Designing a minibinder against a PfkB carbohydrate kinase

A tyrosine sits on a strand of the target, amid hydrophobic side chains and near two aspartates. The target is a PfkB domain-containing carbohydrate kinase from Triticinae, possibly just one domain of it. Every structure and binding effect described here is computed, and none has been measured.

Target sequence: MVPCDISMSNLSAALQDVNLLYLDGYSHEMALSVGKQADLMKIPILVDAEPERTKTELEHLLDLSSYIVCSGKFPEKWTSISCIPSALLEILVQYPRARFVIATLGENGCMMLE

Starting binder, 85 residues: MPRRADVEVDGIPVTVTVEEDDVELSDEEFDEIVRRIVARVALLARLVPGIERFEVDVLVDEDGDSFLLLRVDFESPEDRERFAN

Here is the predicted structure of the unmutated complex.
């Protein structure tokens, strides 16, 4: 399918029976369109927040998110708080729709806050 | 033509289907996509209780960005409701 053929009706059909949308890379327009449709359909959204993305690109997706996953470097970059547990708490304060946030710590596992 | 992989993550079956309508992926590129999905699903399986099965559709746009559409089966309706709110 050519991407320029995607419409709201095609998107709704593509999301039928989907119960989790995972976004880990995006063009700004497409990701927002898919995310907004998923939100209308009550489909939870997980955003994999990469530190290379700008606040403008990510902020609207994070507002829609039920779950946030990020690298260990993202929390300080986003919040200016160097203590990872404190930074994750601030992210949950900023995005009250999120049910939890997870920072991946590589070989040290992950840290989750609800 | 979509390609499909069936794998198991921590005892949970995972079906991955990659939609390649606008993109022709090498076998190495397909395998890398599957490995990335396995890592993401493993994280979810540890954190979300009651997951019985994952079905993952991967859509790749013309810019190379991917979208993962997950169908997550749960062991019970109660676990599904906790996940969905």
């Amino acid at each position: 399918m050519v991407p320029c053929d995607i419409s709201m009706s095609n998107l709704s059909a593509a999301l039928q029976d989907v119960n989790l949308l995972y976004l880990d890379g995006y063009s700004h327009e497409m990701a927002l369109s898919v995310g907004k449709q998923a939100d209308l359909m009550k489909i939870p959204i997980l955003v994999d927040a990469e530190p290379e993305r700008t606040k403008t690109e990510l902020e609207h997706l994070l507002d829609l998110s039920s779950y946030i996953v990020c690298s260990g470097k993202f929390p300080e970059k986003w919040t200016s708080i160097s203590c990872i547990p404190s930074a994750l708490l601030e992210i949950l304060v900023q995005y009250p729709r999120a049910r939890f946030v997870i920072a991946t710590l590589g070989e040290n596992g992950c840290m989750m806050l609800e | 033509m979509p390609r499909r992989a069936d794998v198991e993550v921590d005892g949970i079956p995972v079906t991955v289907t990659v939609e390649e309508d606008d993109v022709e992926l090498s076998d190495e590129e397909f395998d890398e996509i599957v490995r990335r999905i396995v890592a993401r699903v493993a994280l979810l399986a540890r954190l979300v209780p009651g997951i019985e099965r994952f079905e993952v559709d991967v859509l790749v746009d013309e810019d190379g960005d991917s979208f993962l559409l997950l169908r997550v089966d749960f062991e019970s309706p109660e676990d599904r409701e906790r996940f969905a709110n």

In the starting model, the binder's fourth strand pairs with the target strand running from Asn19 through that tyrosine, Tyr22, and its two helices add contacts alongside. Each trial makes replacements in the binder and is compared with the running best, initially the starting design.

Trial 1. Arg40Lys/Phe67Lys replaces a helix arginine resting on target Tyr22 and a strand phenylalanine lying against target Leu23, Met30, Ala31 and Val34. The pair is predicted to be severely damaging and is dropped. No reliable complex emerges, plausibly because lysine brings charge into a hydrophobic patch.

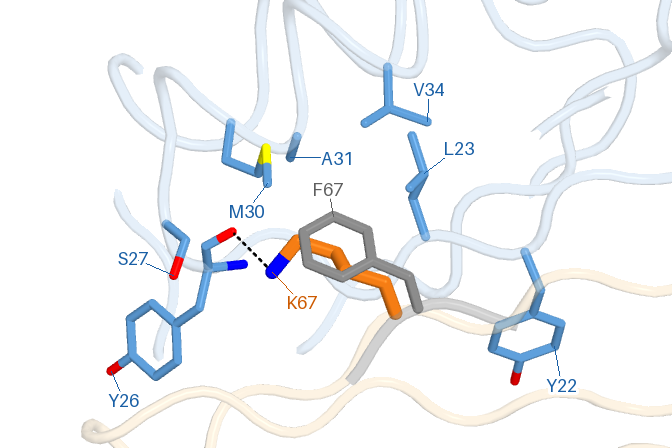
Phe67Lys near target Leu23, Met30 and Val34, with the old side chain gray, the new one orange and target residues blue. Here and below, any dashes link polar atoms that lie close in one sampled model; the text follows the consensus of the predictions, so the two can differ.

Trial 2. Asp21Glu/Arg46Pro alters a loop residue with no steady contact and a first-helix residue that grazes target Cys110. Predicted affinity decreases, and the running best stands. The binding mode becomes uncertain; proline, lacking a backbone NH, may disrupt the helix.

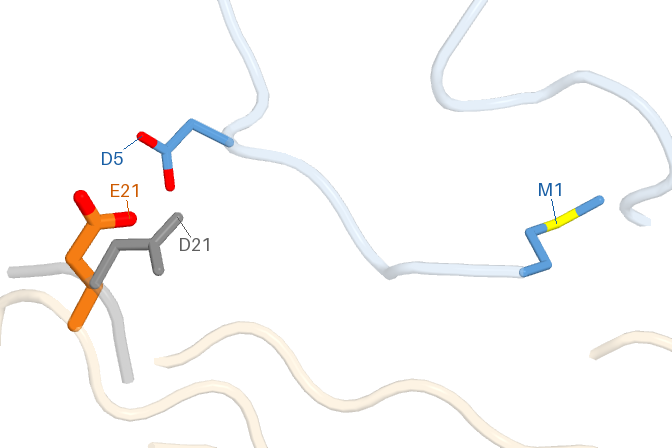
Asp21Glu with target Met1 and Asp5.

Trial 3. In Leu70Gln/Ala84Pro, the leucine pairs its backbone with target Asn19 and Leu20 and leans on Leu20, while the alanine brushes target Arg99. The variant is predicted to weaken binding greatly and is discarded. It cannot be placed reliably. A polar amide beside Leu20 or a proline in the second helix could be responsible.

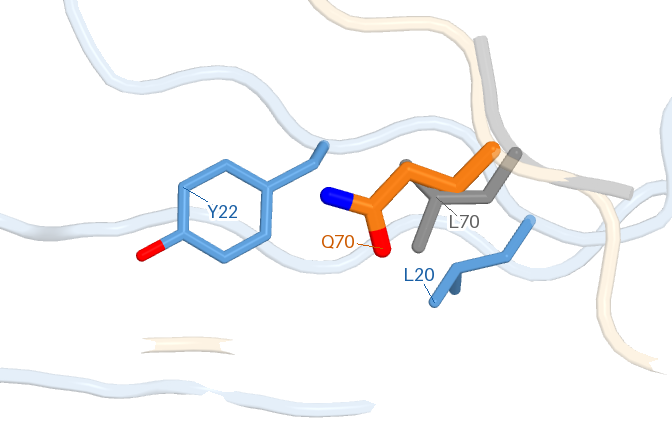
Leu70Gln, laid onto the earlier pose, with target Leu20 and Tyr22.

Trial 4. Phe74Ala/Phe83Val removes one ring that skims target Asn19 and another that rests on target Leu20 and Tyr67. Predicted affinity decreases sharply, so both rings stay. No dependable pose is found, perhaps because the smaller side chains leave cavities at the interface or within the binder.

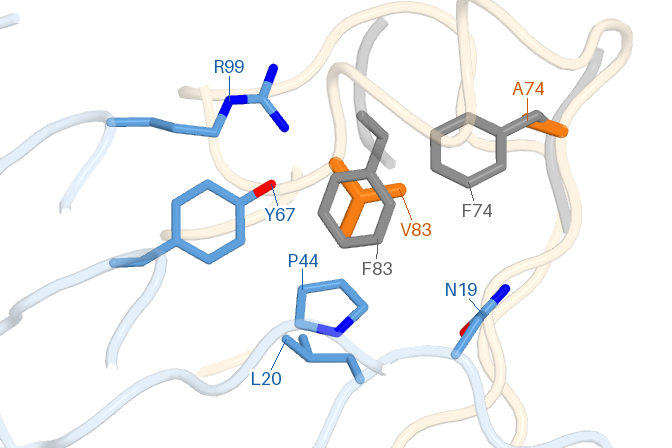
Phe83Val and Phe74Ala, laid onto the earlier pose, with target Asn19, Leu20 and Tyr67.

Trial 5. Asp61Ser/Ser66Val changes a third-strand aspartate with no steady contact and a serine hydrogen-bonded to target Asp24. This is predicted to be advantageous and becomes the running best. Ser61 lightly contacts target Met30, Val66 brushes target Tyr22, Asp24 and Gly25, and binder Leu44 gains target Leu20. Less negative charge near this acidic region may help, as may valine's preference for strands.

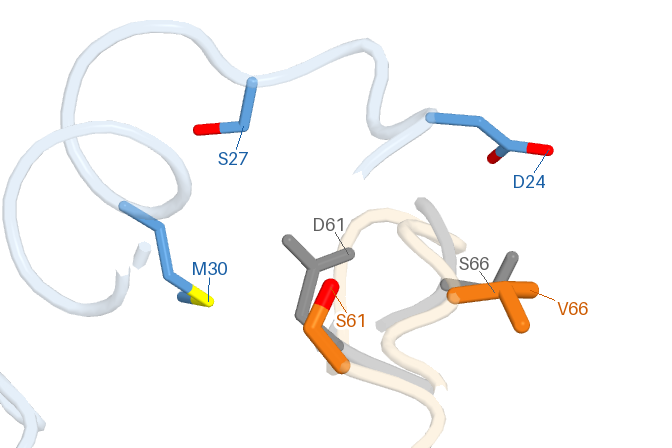
Ser66Val and Asp61Ser with target Asp24, Ser27 and Met30.

Trial 6. Leu69Tyr/Leu70Ala replaces neighboring leucines, the first touching target Ala14 and Val18, the second target Leu20. Both are set aside, as the pair is predicted to weaken binding. Tyr69 shifts to target Leu15, and Ala70 keeps the backbone pairing and Leu20 contact, but binder Leu44 loses Leu20. Alanine may fill too little space, or tyrosine's hydroxyl may suit its nonpolar surroundings poorly.

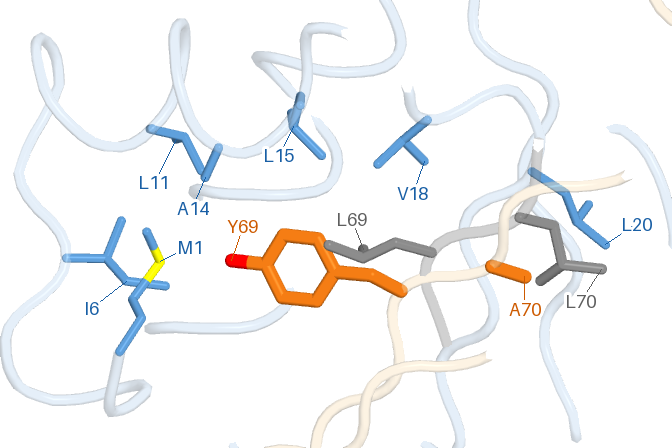
Leu69Tyr and Leu70Ala with target Ala14, Leu15, Val18 and Leu20.

Trial 7. Arg36Phe/Leu69Val replaces a first-helix arginine salt-bridged to target Asp24 and the leucine against target Ala14 and Val18. Predicted affinity decreases, leaving the running best unchanged. Phe36 meets target Tyr22 and Val69 touches target Leu15 and Val18, apparently too little to offset the lost charge pair and shorter side chain.

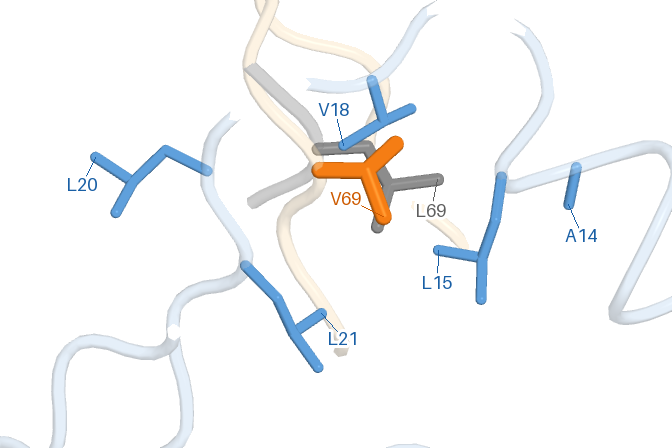
Leu69Val with target Ala14, Leu15 and Val18.

Trial 8. Leu68Ile/Phe83Leu changes the strand residue paired with target Tyr22 and the ring contacting target Asn19, Leu20, Pro44 and Tyr67. The combination is predicted to be damaging and is not kept. Ile68 preserves the old contacts, whereas Leu83 loses Leu20 and Pro44, suggesting that this surface needs the ring's breadth.

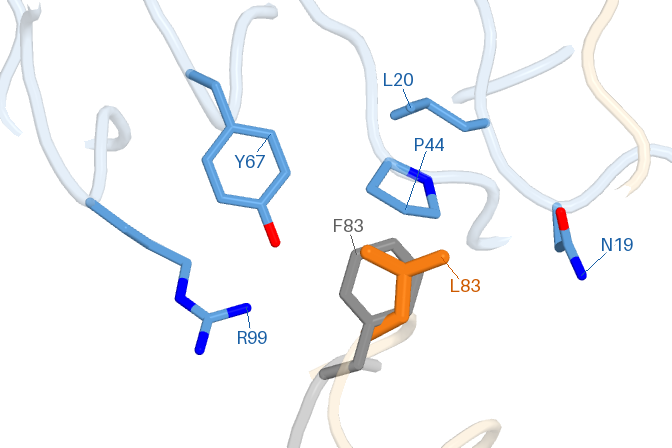
Phe83Leu with target Asn19, Leu20, Pro44 and Tyr67.

Trial 9. Ser61Asp/Val72Gly alters the serine grazing target Met30 and a valine that touches target Asn19 and bonds to it through the backbone. A large decrease in predicted affinity rules the pair out. Asp61 brushes target Ser27, and Gly72 keeps only the hydrogen bond. Glycine probably loosens the strand, and the restored charge may add to the cost.

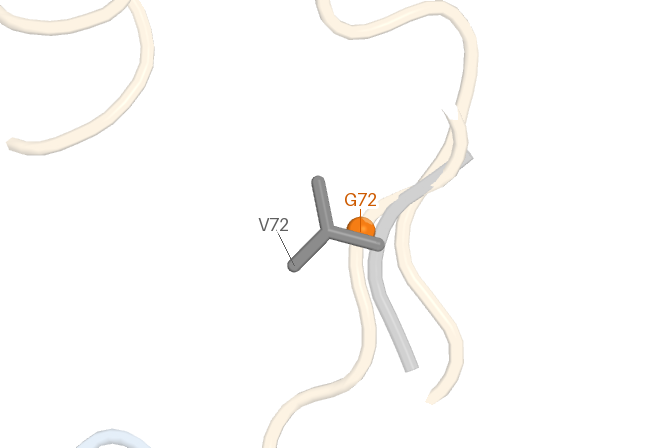
Val72Gly, with the old binder laid onto the new pose and no target residue near enough to draw.

Trial 10. Leu69Phe/Leu70Ile returns to the leucines touching target Ala14 and Val18 on one face of the strand and target Leu20 on the other. Predicted affinity increases, making this the running best. Phe69 spans target Leu15, Val18 and Leu21, while Ile70 retains the pairing and Leu20 contact. The ring likely fills the hydrophobic surface better, and branched isoleucine may steady the strand.

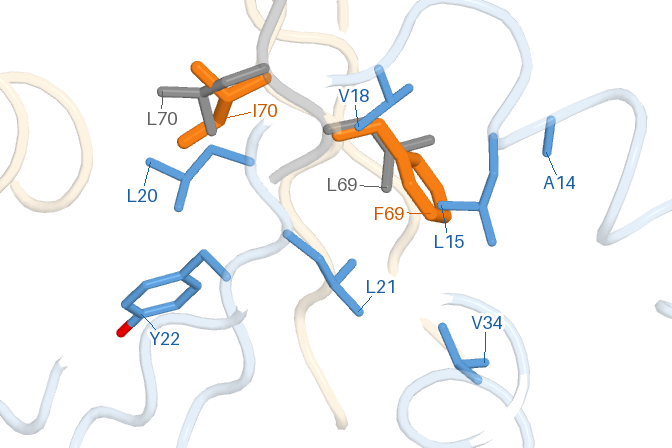
Leu69Phe and Leu70Ile with target Leu15, Val18, Leu20 and Leu21.

Trial 11. Glu62Arg/Phe69Gln reverses a loop charge beside target Met1 and replaces the ring against target Leu15, Val18 and Leu21. The variant is predicted to be highly damaging and is abandoned. No trustworthy complex results. Glutamine among hydrocarbon side chains is a likely cause, though the charge reversal may contribute.

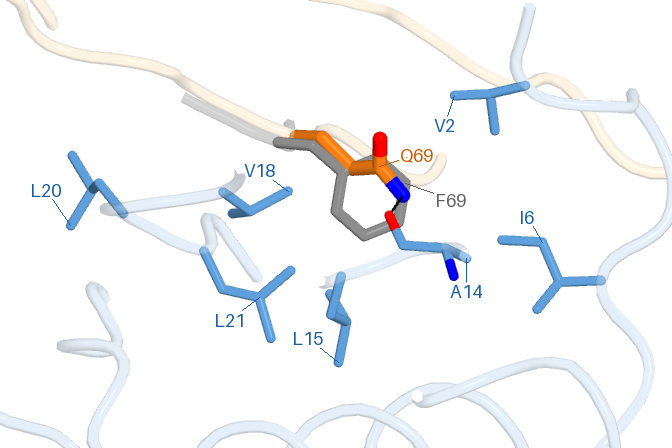
Phe69Gln with target Leu15, Val18 and Leu21.

Trial 12. Ala45Val/Asp57Arg changes a first-helix and a third-strand residue, neither in steady contact with the target. Together they are predicted to strengthen binding, and they join the running best. Val45 still has no steady contact, but Arg57 hydrogen-bonds to the backbone of target Ala14. Its long reach may explain the gain, although binder Arg71 loses its bond to target Gln16.

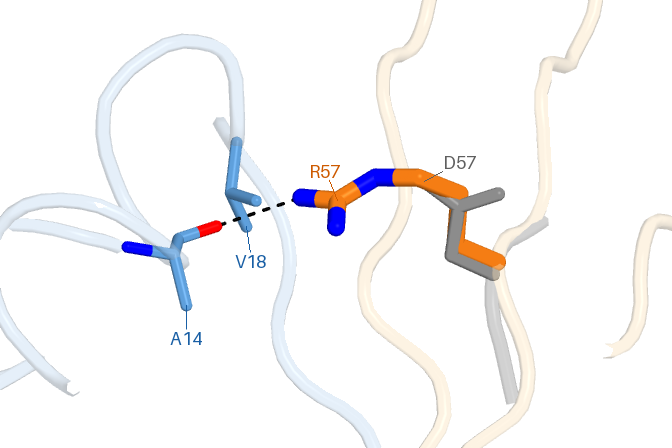
Asp57Arg with target Ala14 and Val18.

Trial 13. Val66Ser/Phe69Leu restores two starting residues, replacing a valine backbone-bonded to target Asp24 and the ring now covering target Ala14, Leu15, Val18 and Leu21. Predicted affinity decreases, so valine and phenylalanine remain. Ser66 loses the bond, and Leu69 reaches only Ala14 and Val18, consistent with leucine underfilling this site.

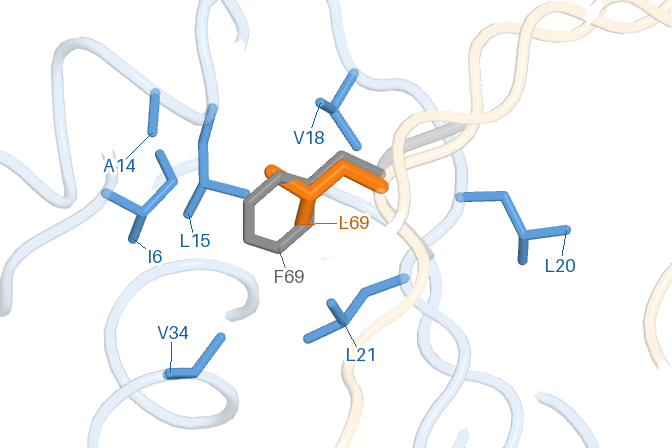
Phe69Leu with target Ala14, Leu15, Val18 and Leu21.

Trial 14. In Asp65Gly/Val72Ile, the aspartate contacts target Tyr26 and Ser27 but lies close to the like charge of target Asp24; the valine touches target Asn19 and Leu20. The pair is predicted to be advantageous and is carried forward. Gly65 makes only light contact, while binder Asp63 takes over Tyr26 and hydrogen-bonds to Ser27. Ile72 keeps Leu20 and the backbone bond to Asn19. Relief of charge repulsion is a plausible explanation.

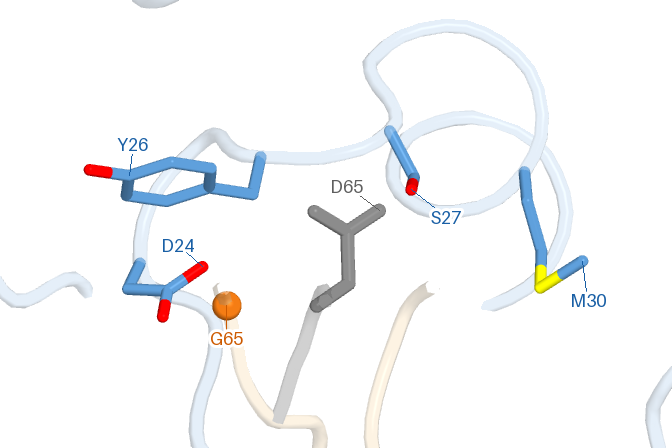
Asp65Gly with target Asp24, Tyr26 and Ser27.

Trial 15. Ser61Pro/Arg71Lys replaces residues that skim target Tyr26 and Ser27, and target Asp17 and Asn19, respectively. The pair is predicted to be tolerated, with no clear gain, and the running best stands. Pro61 rests on Ser27, and Lys71 mimics the arginine. Binder Gly64 gains a bond to Ser27 as Asp63 loses one, so the changes may cancel.

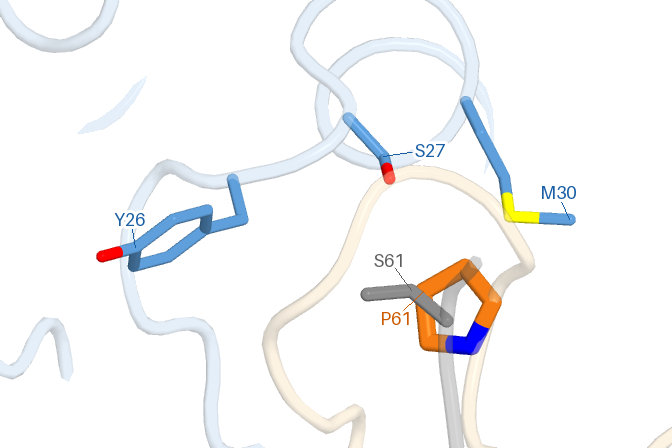
Ser61Pro with target Tyr26, Ser27 and Met30.

Trial 16. Arg36Ala/Ile70Gln replaces the salt-bridge partner of target Asp24 and the isoleucine against target Leu20. This is predicted to weaken binding and is not adopted. Ala36 has no steady contact, while Gln70 keeps the pairing and adds a hydrogen bond to the Leu20 backbone. That bond seemingly cannot repay a lost salt bridge and a more polar side chain.

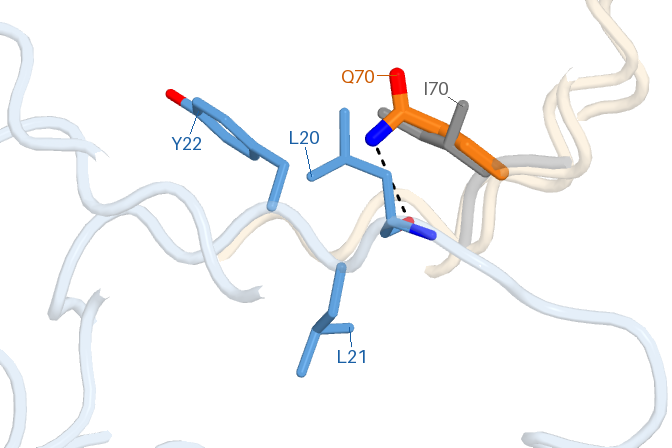
Ile70Gln with target Leu20, Leu21 and Tyr22.

Trial 17. Val58Gly/Ile70Leu changes a third-strand valine with no steady contact and the isoleucine on target Leu20. Predicted affinity decreases, and neither replacement is retained. The contacts are unchanged and do not explain the result; losing two strand-favoring residues may destabilize the binder's sheet.

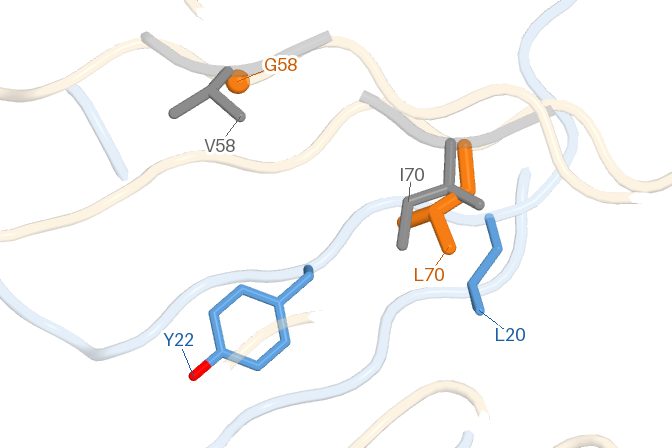
Ile70Leu and Val58Gly with target Leu20 and Tyr22.

Trial 18. Val66Asn/Leu68Met replaces two residues resting on target Tyr22, backbone-bonded to target Asp24 and Tyr22 respectively. Predicted affinity is essentially unchanged, so the running best is kept. Both retain their backbone bonds, which may matter more here than the side chains, although Asn66 leaves the tyrosine. Binder Arg36 trades Asp24 for target Asp48 and Glu50.

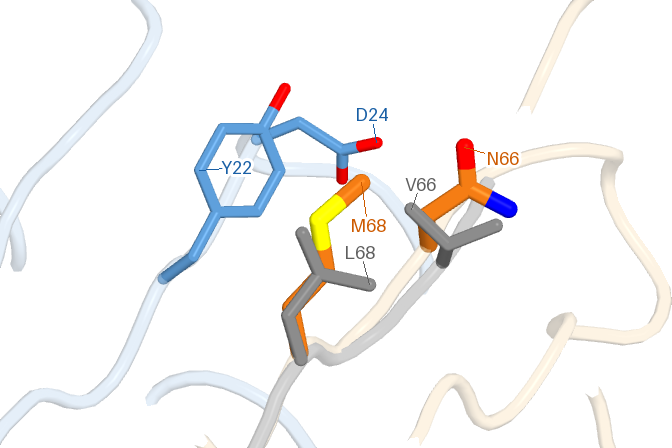
Leu68Met and Val66Asn with target Tyr22 and Asp24.

The overall best is the design from trial 14, carrying Ala45Val/Asp57Arg/Asp61Ser/Asp65Gly/Ser66Val/Leu69Phe/Leu70Ile/Val72Ile. It is predicted to bind far more strongly than the start, with a confidently modelled interface.

Final sequence: MPRRADVEVDGIPVTVTVEEDDVELSDEEFDEIVRRIVARVALLVRLVPGIERFEVRVLVSEDGGVFLFIRIDFESPEDRERFAN

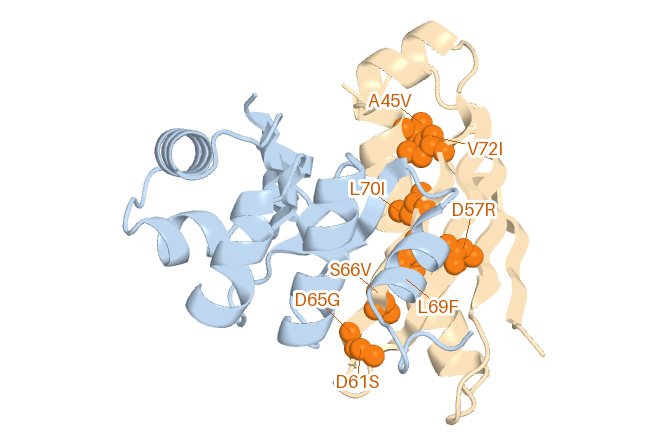
The final complex, with the target pale blue, the binder pale orange and side chains that differ from the start as orange spheres.

Because replacements came in pairs, preferences at single positions remain inferences. The predictions favor a binder strand whose positions 66, 68, 70 and 72 hydrogen-bond along the target from Asp24 to Asn19. On one face, they favor phenylalanine at binder 67, against target Leu23, Met30 and Ala31, and at 69, against target Leu15, Val18, Leu21 and Val34. On the other, isoleucines at binder 70 and 72 and phenylalanine at 83 cover target Leu20, while first-helix leucines extend the hydrophobic contact. Around this core, the favored design has arginines at binder 36 and 40 for target Asp24 and Asp48, and at 57 for the target Ala14 backbone. Binder positions 61, 66, 68 and 71 allow some variation.

The predictions disfavor polar or charged side chains at binder 67, 69 and 70, smaller ones at 69 and 83, and aspartate at 61 or 65. They also weigh against proline in the helices and glycine at strand positions 58 and 72.